# Fitting an antibody to a BrnT family toxin

Let's begin on the surface our antibody covers. The target is a BrnT family toxin from Pseudomonadota, and the patch combines a loop of aromatic and polar residues, a largely hydrophobic strand surface, and the C-terminal tail.

Here is the target: MEITYDPAKNAHNIQERGLSFDRAVDFDFHTALYRVDDRHEYGETRIRAMGKLDGRLYALVFVEQAAGIRVISFRKANRREIKRYESSRHSSGV

And here is the starting Fv: VH: QVQLVQSGAEVKKPGASVKVSCKAFGYTFTDNVMHWVRQAPGQGLEWVGWIVPLIGLTNYAQKFQGRVTMTRDTSISTAYMELSRLRSDDTAVYYCARQEQGAIPLDIWGQGTMVTVSS VL: DIQMTQSPSSVSASVGDRVTIACRASESVSNYLNWYQQRPGKAPQLLIYAASNLESGVPSRFSGSGSGTDFTLTINSLQPEDFATYYCQQSGRNRLTFGGGTKLEIK

A model of the two together, with the target as the first chain:
């Protein structure tokens, strides 16, 4: 899976959050909860995923590409998002 | 009832391609992940890849990269796996299997599709 | 990719015996480890998910344990219907991998 992004946005995320967008390669896509982000007309389809990285919940926003994804934003989930994730998962899940 | 129904057996020549279908019943197709797993005669299970039907995102096992394409048609709740440049060691039963969104196991399996590649 | 090593590759046991099957991951997968049973000529069926949780309808004689790299499936008081092949499978990475399988034969 190829990970692409705006280098300036990645540098900002590293500075502000200590989190490189390159870490998205380790994001747990197959256990994530997905939502199409249609709140705006972006000229592209943006996907919001709530999923785990190193055992902690993250919010990842991306656009699908032929060989991977283009990352728009990447951050740790807040307490409300964690509660929402846990309450919306199927009860038989982890 | 929740079930996965696969297309029928296929016989192919080396160098050809095969496209196996998997139709989902009894659940919301786009709320889950679909996996493909194969088993050569007398051998173990081998993971081929997954697709997220909602968005079309795929991930493949390294050995199939460049030869496998996973697609879906959400209007008919059907996932597809196409394997190209077939060789005799691609002879196997190919299963589709569901992973519920947010879960980790493959809880529902299709009946399997036998693909035989012979000269 | 994570390699999954199962042992033994086959085991022969009697009804009523206790059987233990081991599964080792080449890297930690936390508790993201599942077990499947496959009877001859049938698709695999989920037995245990997340290392230790029994799937609905699975008899309590089955149990799973472990985390990280070392996992165990135990069958207490083996029954004739337990004649099958058992697979472990890690979900700790985006590329899933299966163990090589353990064929359980009833004497």
């Amino acid at each position: 899976m190829e990970i692409t992004y705006d280098p300036a946005k990645n540098a900002h995320n590293i500075q502000e959050r200590g989190l490189s967008f390159d870490r998205a390669v380790d994001f747990d896509f197959h256990t994530a909860l997905y939502r199409v982000d249609d709140r705006h007309e972006y000229g592209e389809t943006r996907i919001r995923a709530m999923g785990k990285l190193d055992g902690r919940l993250y919010a990842l926003v991306f656009v699908e590409q032929a060989a991977g994804i283009r990352v728009i934003s990447f951050r740790k989930a807040n307490r409300r998002e964690i509660k929402r994730y846990e309450s919306s998962r199927h009860s038989s899940g982890v | 009832q929740v079930q996965l129904v696969q297309s029928g057996a296929e016989v192919k020549k080396p160098g050809a391609s095969v496209k196996v279908s998997c139709k989902a019943f009894g659940y919301t197709f786009t709320d889950n992940v679909m996996h493909w797993v194969r088993q050569a005669p007398g051998q173990g299970l081998e993971w081929v890849g997954w697709i997220v039907p909602l968005i079309g995102l795929t991930n493949y096992a390294q050995k199939f990269q460049g030869r496998v394409t996973m697609t879906r048609d959400t209007s008919i709740s059907t996932a597809y796996m196409e394997l190209s440049r077939l060789r005799s060691d691609d002879t196997a039963v190919y299963y589709c299997a569901r992973q519920e969104q947010g879960a980790i196991p493959l809880d529902i399996w299709g009946q399997g599709t036998m693909v035989t590649v012979s000269s | 990719d994570i390699q999954m090593t199962q042992s033994p590759s086959s085991v022969s046991a009697s009804v009523g015996d206790r059987v233990t099957i081991a599964c080792r991951a080449s890297e930690s997968v936390s508790n993201y480890l599942n077990w499947y049973q496959q009877r001859p000529g049938k698709a695999p069926q989920l037995l245990i998910y997340a290392a230790s949780n029994l799937e609905s309808g699975v008899p309590s004689r089955f149990s799973g344990s472990g985390s990280g790299t070392d996992f165990t499936l135990t069958i207490n008081s083996l029954q004739p219907e337990d004649f099958a092949t058992y697979y472990c499978q890690q979900s700790g990475r985006n590329r899933l991998t299966f163990g090589g399988g353990t064929k359980l034969e009833i004497k």

Every structure and every effect on binding here is a model's prediction, not a measurement. Numbering is sequential along each chain. Antibody residues carry VH or VL, and unmarked residues are the target's.

## 1. VH Gln99Asn/Gly102His

We start in CDR-H3. VH Gln99 hydrogen-bonds to the backbone and side chain of His30, while the VH Gly102 backbone bonds to Arg89.

In our computational screen, this mutant is predicted to weaken binding, so we keep the starting design. The antibody shifts, the new histidine meets Arg89, and the asparagine only grazes His30, perhaps because it is one carbon shorter.

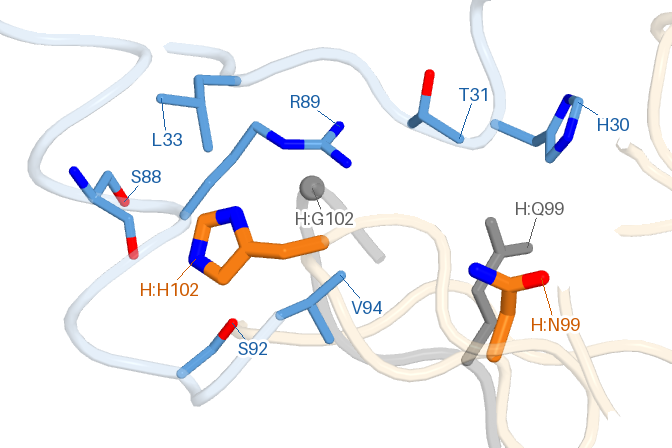
VH Gln99Asn/Gly102His near His30 and Arg89, with old side chains gray, new ones orange and target residues blue. Here and below, any dashes link polar atoms that lie close in one sampled model; some don't hold up in repeat predictions, and the text doesn't count them.

## 2. VH Val52Ile/Leu57Val and VL Tyr49Phe

VH Val52 touches Tyr34, and VL Tyr49 touches Ser92. VH Leu57 lies against Met1 and Phe29, its backbone bonding to Glu64.

These changes greatly weaken predicted binding. The isoleucine adds Phe29 and the phenylalanine adds Val94, but VH Val57 hardly reaches its neighbours, suggesting that it is too short.

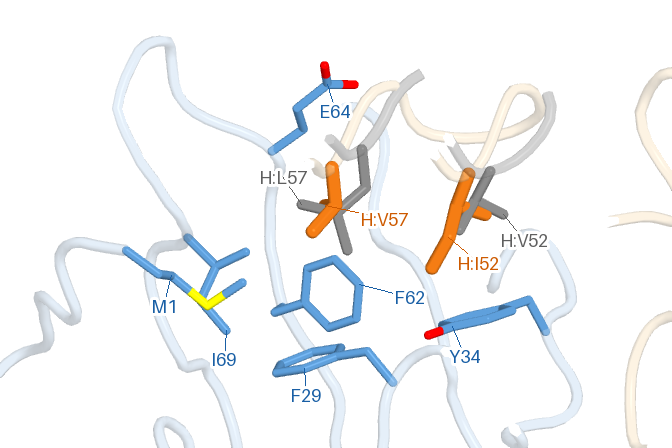
VH Val52Ile/Leu57Val beside Met1, Phe29 and Tyr34.

## 3. VH Leu57Met/Glu100Thr

VH Leu57, as we know, covers Met1 and Phe29. VH Glu100 hydrogen-bonds to His90 and Ser92 in the tail.

Against the best design so far, modelled binding is much weaker. The antibody cannot be placed reliably, so contacts offer no explanation.

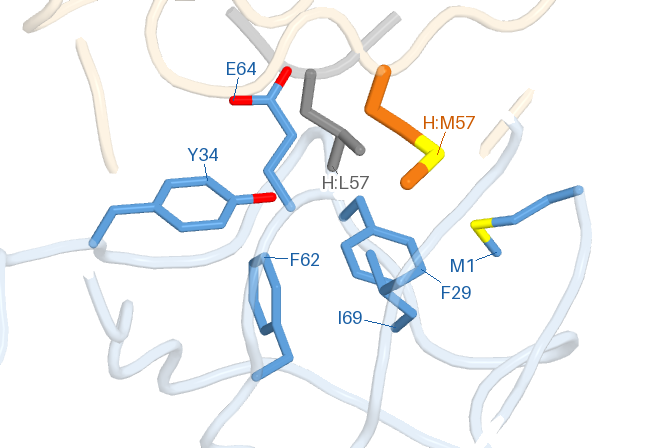
VH Leu57Met near Met1, Phe29 and Glu64.

## 4. VL Asn31Ile/Ser91Asn

VL Asn31 just brushes Val94, and the VL Ser91 backbone bonds to His30.

Given these changes, the model expects sharply diminished binding. The backbone bond survives, while the isoleucine finds no lasting partner. The antibody moves, breaking the bond from VH Gln99 to the His30 side chain, which may contribute.

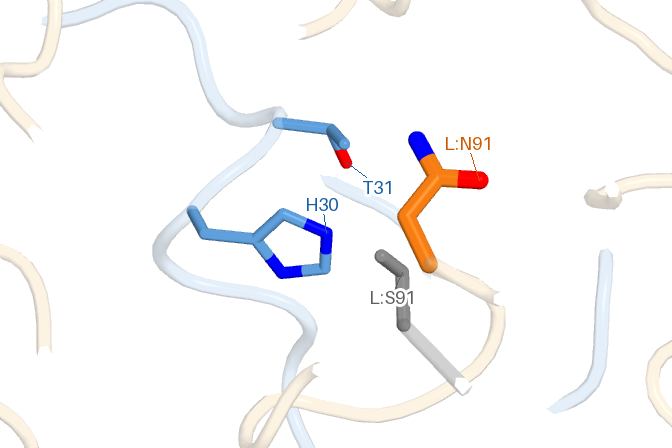
VL Ser91Asn beside His30 and Thr31.

## 5. VH Val52Ile/Ala103Ser

VH Val52 rests on Tyr34, while VH Ala103 skims His30, Thr31 and Gly93.

In predicted binding, this mutant is an improvement, and we carry both changes forward. The isoleucine spans Phe29 and Tyr34, and the serine meets His90. Either may help, although some other tail contacts go. Evidently the isoleucine can be tolerated, which points suspicion at its companions in mutant 2.

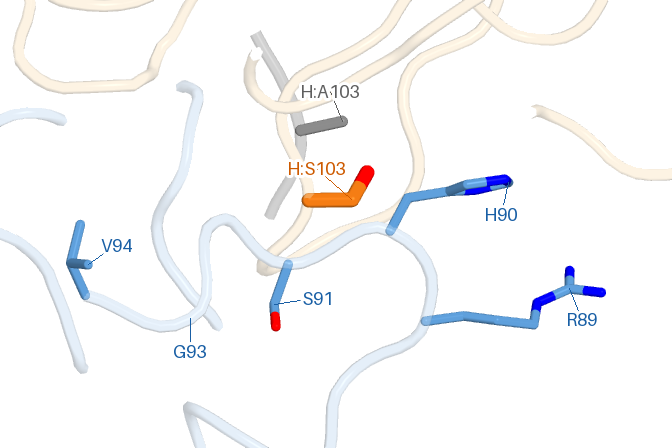
VH Ala103Ser near Arg89, His90 and Gly93.

## 6. VH Pro105Gly and VL Asn94Ser

VH Pro105 leans on His90. VL Asn94, in CDR-L3, hydrogen-bonds to the backbones of Phe27 and Phe29.

This mutant is computed to fall far short of the best design so far. The antibody shifts, the glycine disengages, and the serine only brushes His30. Serine probably cannot reach those backbone groups, and glycine may loosen CDR-H3.

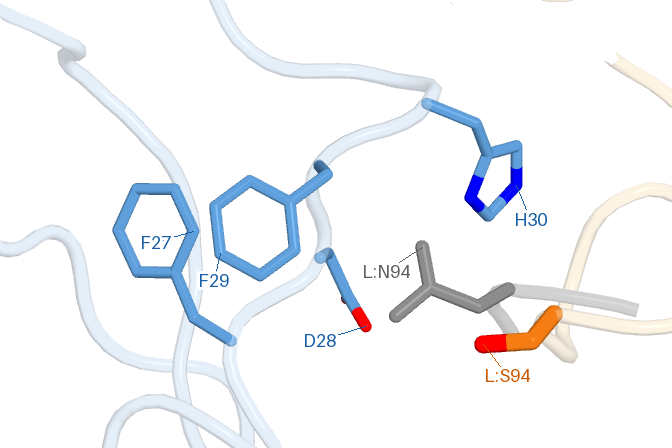
VL Asn94Ser beside the loop from Phe27 to His30.

## 7. VH Gly102Thr/Ile104Val

Both residues now make backbone-to-backbone hydrogen bonds, VH Gly102 with Ala32 and VH Ile104 with His90.

Our screen predicts stronger binding, and both changes stay. The threonine settles against Leu33 and Tyr85, the valine meets Val94, and VH Ser103 gains a bond to Ser92. Threonine plausibly fills space that glycine leaves empty, though we cannot separate the two changes.

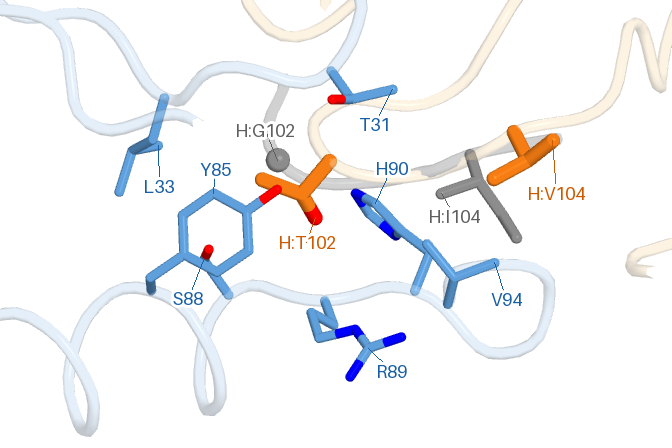
VH Gly102Thr/Ile104Val with Leu33, Tyr85 and Val94.

## 8. VH Gln99Leu/Val104Ile

VH Gln99 holds His30 through hydrogen bonds, and VH Val104 touches Val94.

The pair severely weakens predicted binding, and no dependable arrangement emerges. Since earlier designs accommodate VH Ile104, the likelier cause is leucine, whose side chain cannot hydrogen-bond.

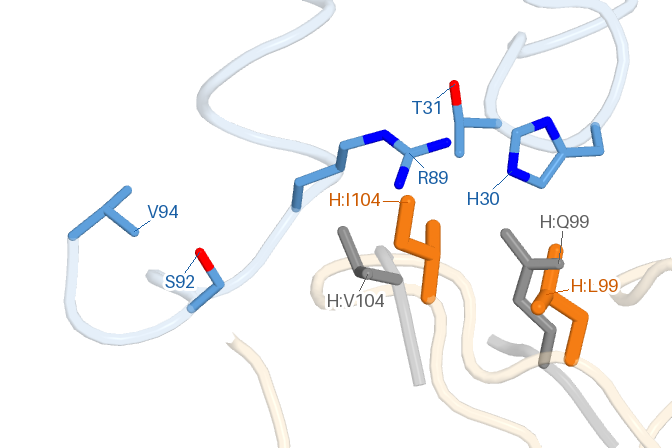
VH Gln99Leu/Val104Ile near His30 and Val94.

## 9. VH Val104Trp and VL Asn94His

VH Val104 sits against Val94, while VL Asn94 bonds to the backbones of Phe27, Phe29 and His30.

Compared with the best design so far, expected binding is far weaker. The complex is too uncertain to read, but either ring might crowd a site that holds a smaller residue.

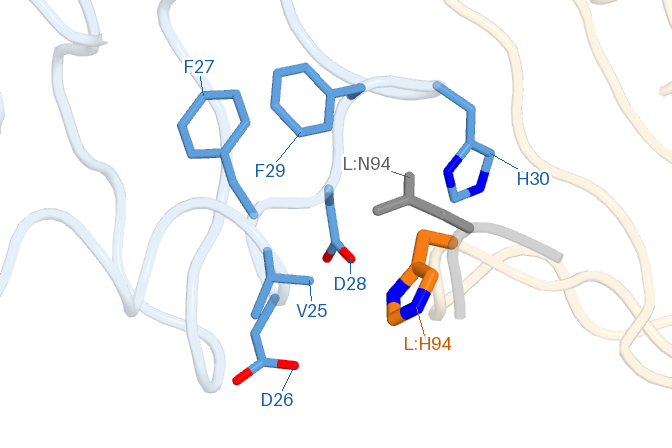
VL Asn94His beside Phe27, Phe29 and His30.

## 10. VL Tyr32Glu/Glu55Pro/Ser91Arg

VL Tyr32 bonds to Lys52 and touches Val94. VL Glu55 has no regular partner, and VL Ser91 reaches His30 through its own backbone.

Here the model expects improved binding, and we keep all three changes. The arginine forms a salt bridge with Asp28, lies against His30 and hydrogen-bonds to it. The other two new residues make no lasting contact, and some tail contacts disappear. Charge pairing is an attractive explanation, but no mutant isolates it.

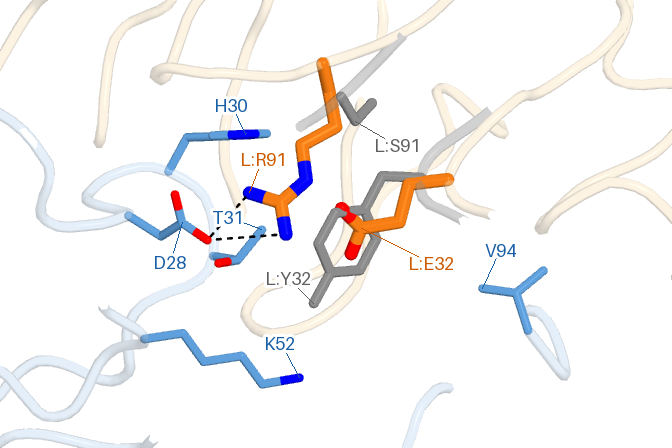
VL Tyr32Glu/Ser91Arg with Asp28, His30 and Lys52.

## 11. VH Ile55Leu/Thr102Asp

VH Ile55 covers Tyr34 and Ile47 on the strands. VH Thr102 nestles among Leu33, Tyr85 and Ser88, and bonds to His90.

For predicted binding, this is a large step backward, with no trustworthy placement. A charge beside Leu33 may be costly, or leucine's different branching may fit the strands poorly.

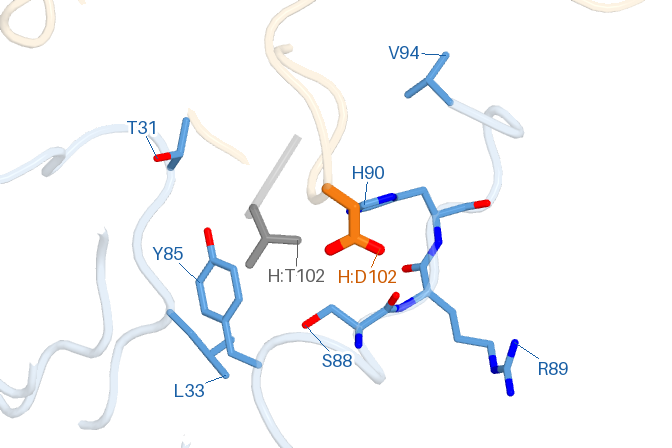
VH Thr102Asp, overlaid on the earlier design's complex, near Leu33, Tyr85 and His90.

## 12. VH Glu100Asp/Val104Ile

VH Glu100 touches His90 and hydrogen-bonds to Ser91 and Ser92. VH Val104 now only grazes Thr31.

In the calculation, this mutant badly underperforms the best design so far. Neither new residue holds the target, the antibody shifts, and the Asp28 salt bridge is lost. Aspartate keeps the charge, so reach may be what matters.

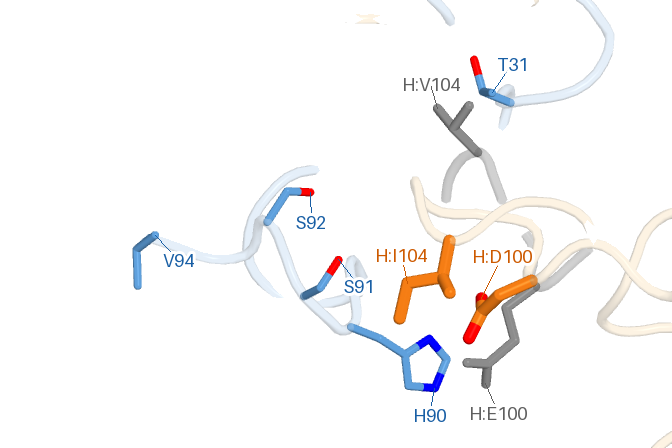
VH Glu100Asp/Val104Ile near His90, Ser91 and Ser92.

## 13. VH Thr102Leu/Pro105Phe/Asp107Gln

VH Thr102 links Leu33, Tyr85, Ser88 and His90. VH Pro105 now has no stable contact, and VH Asp107 touches Ser92.

The screen predicts weaker binding. The leucine meets Arg89 instead of threonine's partners, and neither the phenylalanine nor the glutamine engages. Leucine may be too bulky for this niche, and it lacks a hydroxyl.

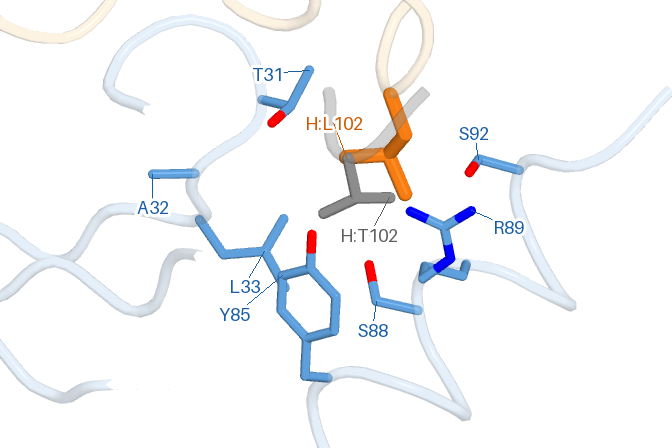
VH Thr102Leu near Leu33, Tyr85 and Arg89.

## 14. VH Arg98Phe/Gln99Asn/Thr102Leu

VH Arg98 skims Ser91, VH Gln99 bonds to His30, and VH Thr102 occupies its niche by Leu33 and Tyr85.

Together, these changes greatly reduce predicted binding. The phenylalanine finds no partner, and the leucine retains only Leu33. As in mutant 1, asparagine loses the His30 bonds, again suggesting insufficient length.

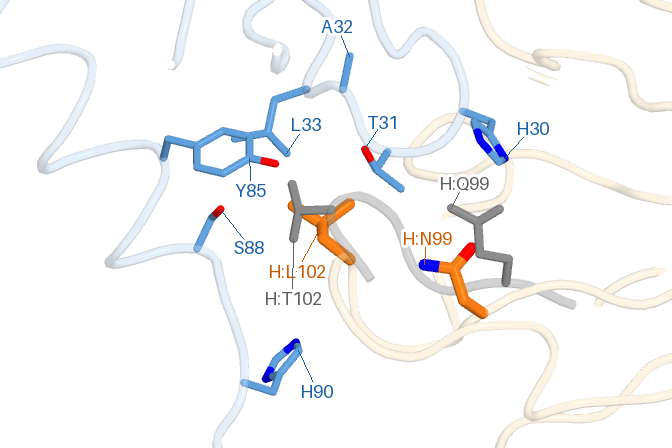
VH Gln99Asn/Thr102Leu with His30, Leu33 and Tyr85.

## 15. VH Trp50His and VL Arg91Tyr

VH Trp50 lies across Phe29 and His30, while VL Arg91 engages Asp28 and His30.

Beside the best design so far, computed binding is much weaker. We get no reliable geometry, but histidine offers less surface and tyrosine cannot form the salt bridge, so either could be responsible.

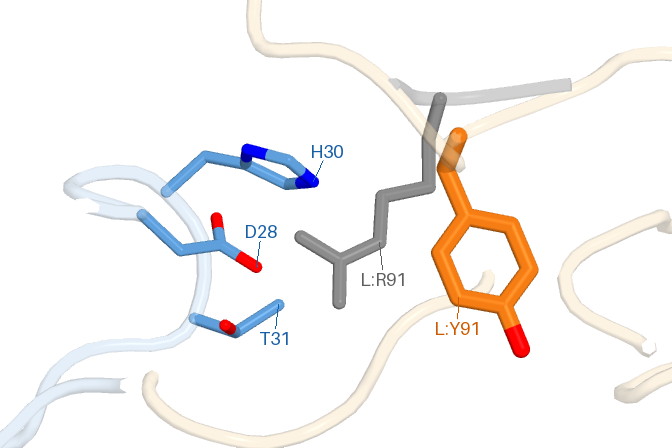
VL Arg91Tyr beside Asp28 and His30.

## 16. VH Ser103Lys and VL Asn94Val

VH Ser103 touches His90, and VL Asn94 bonds along the backbone at Phe27, Phe29 and His30.

Given this pair, the model expects greatly diminished binding. The lysine bonds to the Arg89 backbone, but the valine only skims Val25, Phe27 and His30. Losing the asparagine's amide is a likely cost.

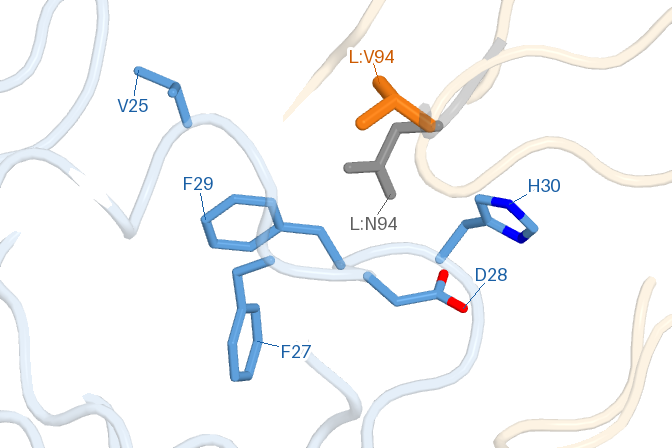
VL Asn94Val near Val25, Phe27 and His30.

## What this target wants

The best design overall is mutant 10, carrying VH Val52Ile/Gly102Thr/Ala103Ser/Ile104Val and VL Tyr32Glu/Glu55Pro/Ser91Arg. Its predicted binding is far better than the starting design's, and its interface is modelled with confidence.

Here is its sequence: VH: QVQLVQSGAEVKKPGASVKVSCKAFGYTFTDNVMHWVRQAPGQGLEWVGWIIPLIGLTNYAQKFQGRVTMTRDTSISTAYMELSRLRSDDTAVYYCARQEQTSVPLDIWGQGTMVTVSS VL: DIQMTQSPSSVSASVGDRVTIACRASESVSNELNWYQQRPGKAPQLLIYAASNLPSGVPSRFSGSGSGTDFTLTINSLQPEDFATYYCQQRGRNRLTFGGGTKLEIK

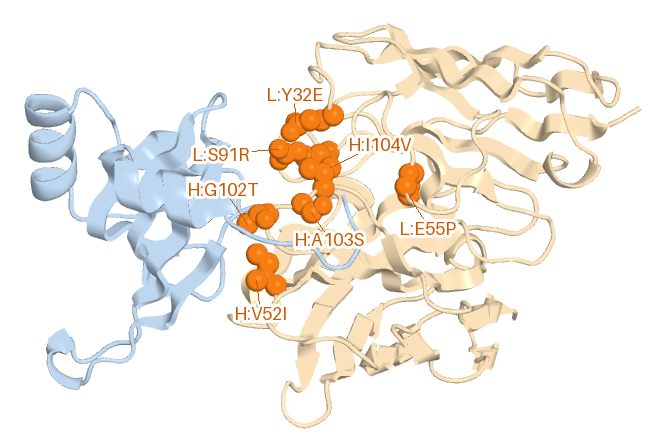
The final complex, with the target pale blue, the antibody pale orange and the changed side chains as orange spheres.

Every mutant combines changes, so our lessons about single positions are inferences. At the loop from Phe27 to His30, the predictions favor polar groups with enough reach: glutamine at VH 99, asparagine at VL 94, and arginine at VL 91 opposite Asp28, with the broad ring of VH Trp50 alongside.

Over Tyr34, Ile47 and Met1, they favor the hydrophobic CDR-H2 set of VH Ile52, VH Leu54, VH Ile55 and VH Leu57. Between Leu33 and the tail, they favor a compact threonine at VH 102, with serine at VH 103 by His90 and glutamate at VH 100 reaching Ser91 and Ser92.

What they discourage is shortening VH Leu57, VH Gln99 or VH Glu100, giving up the amides that hold the target's loop, and putting bulk or negative charge at VH 102.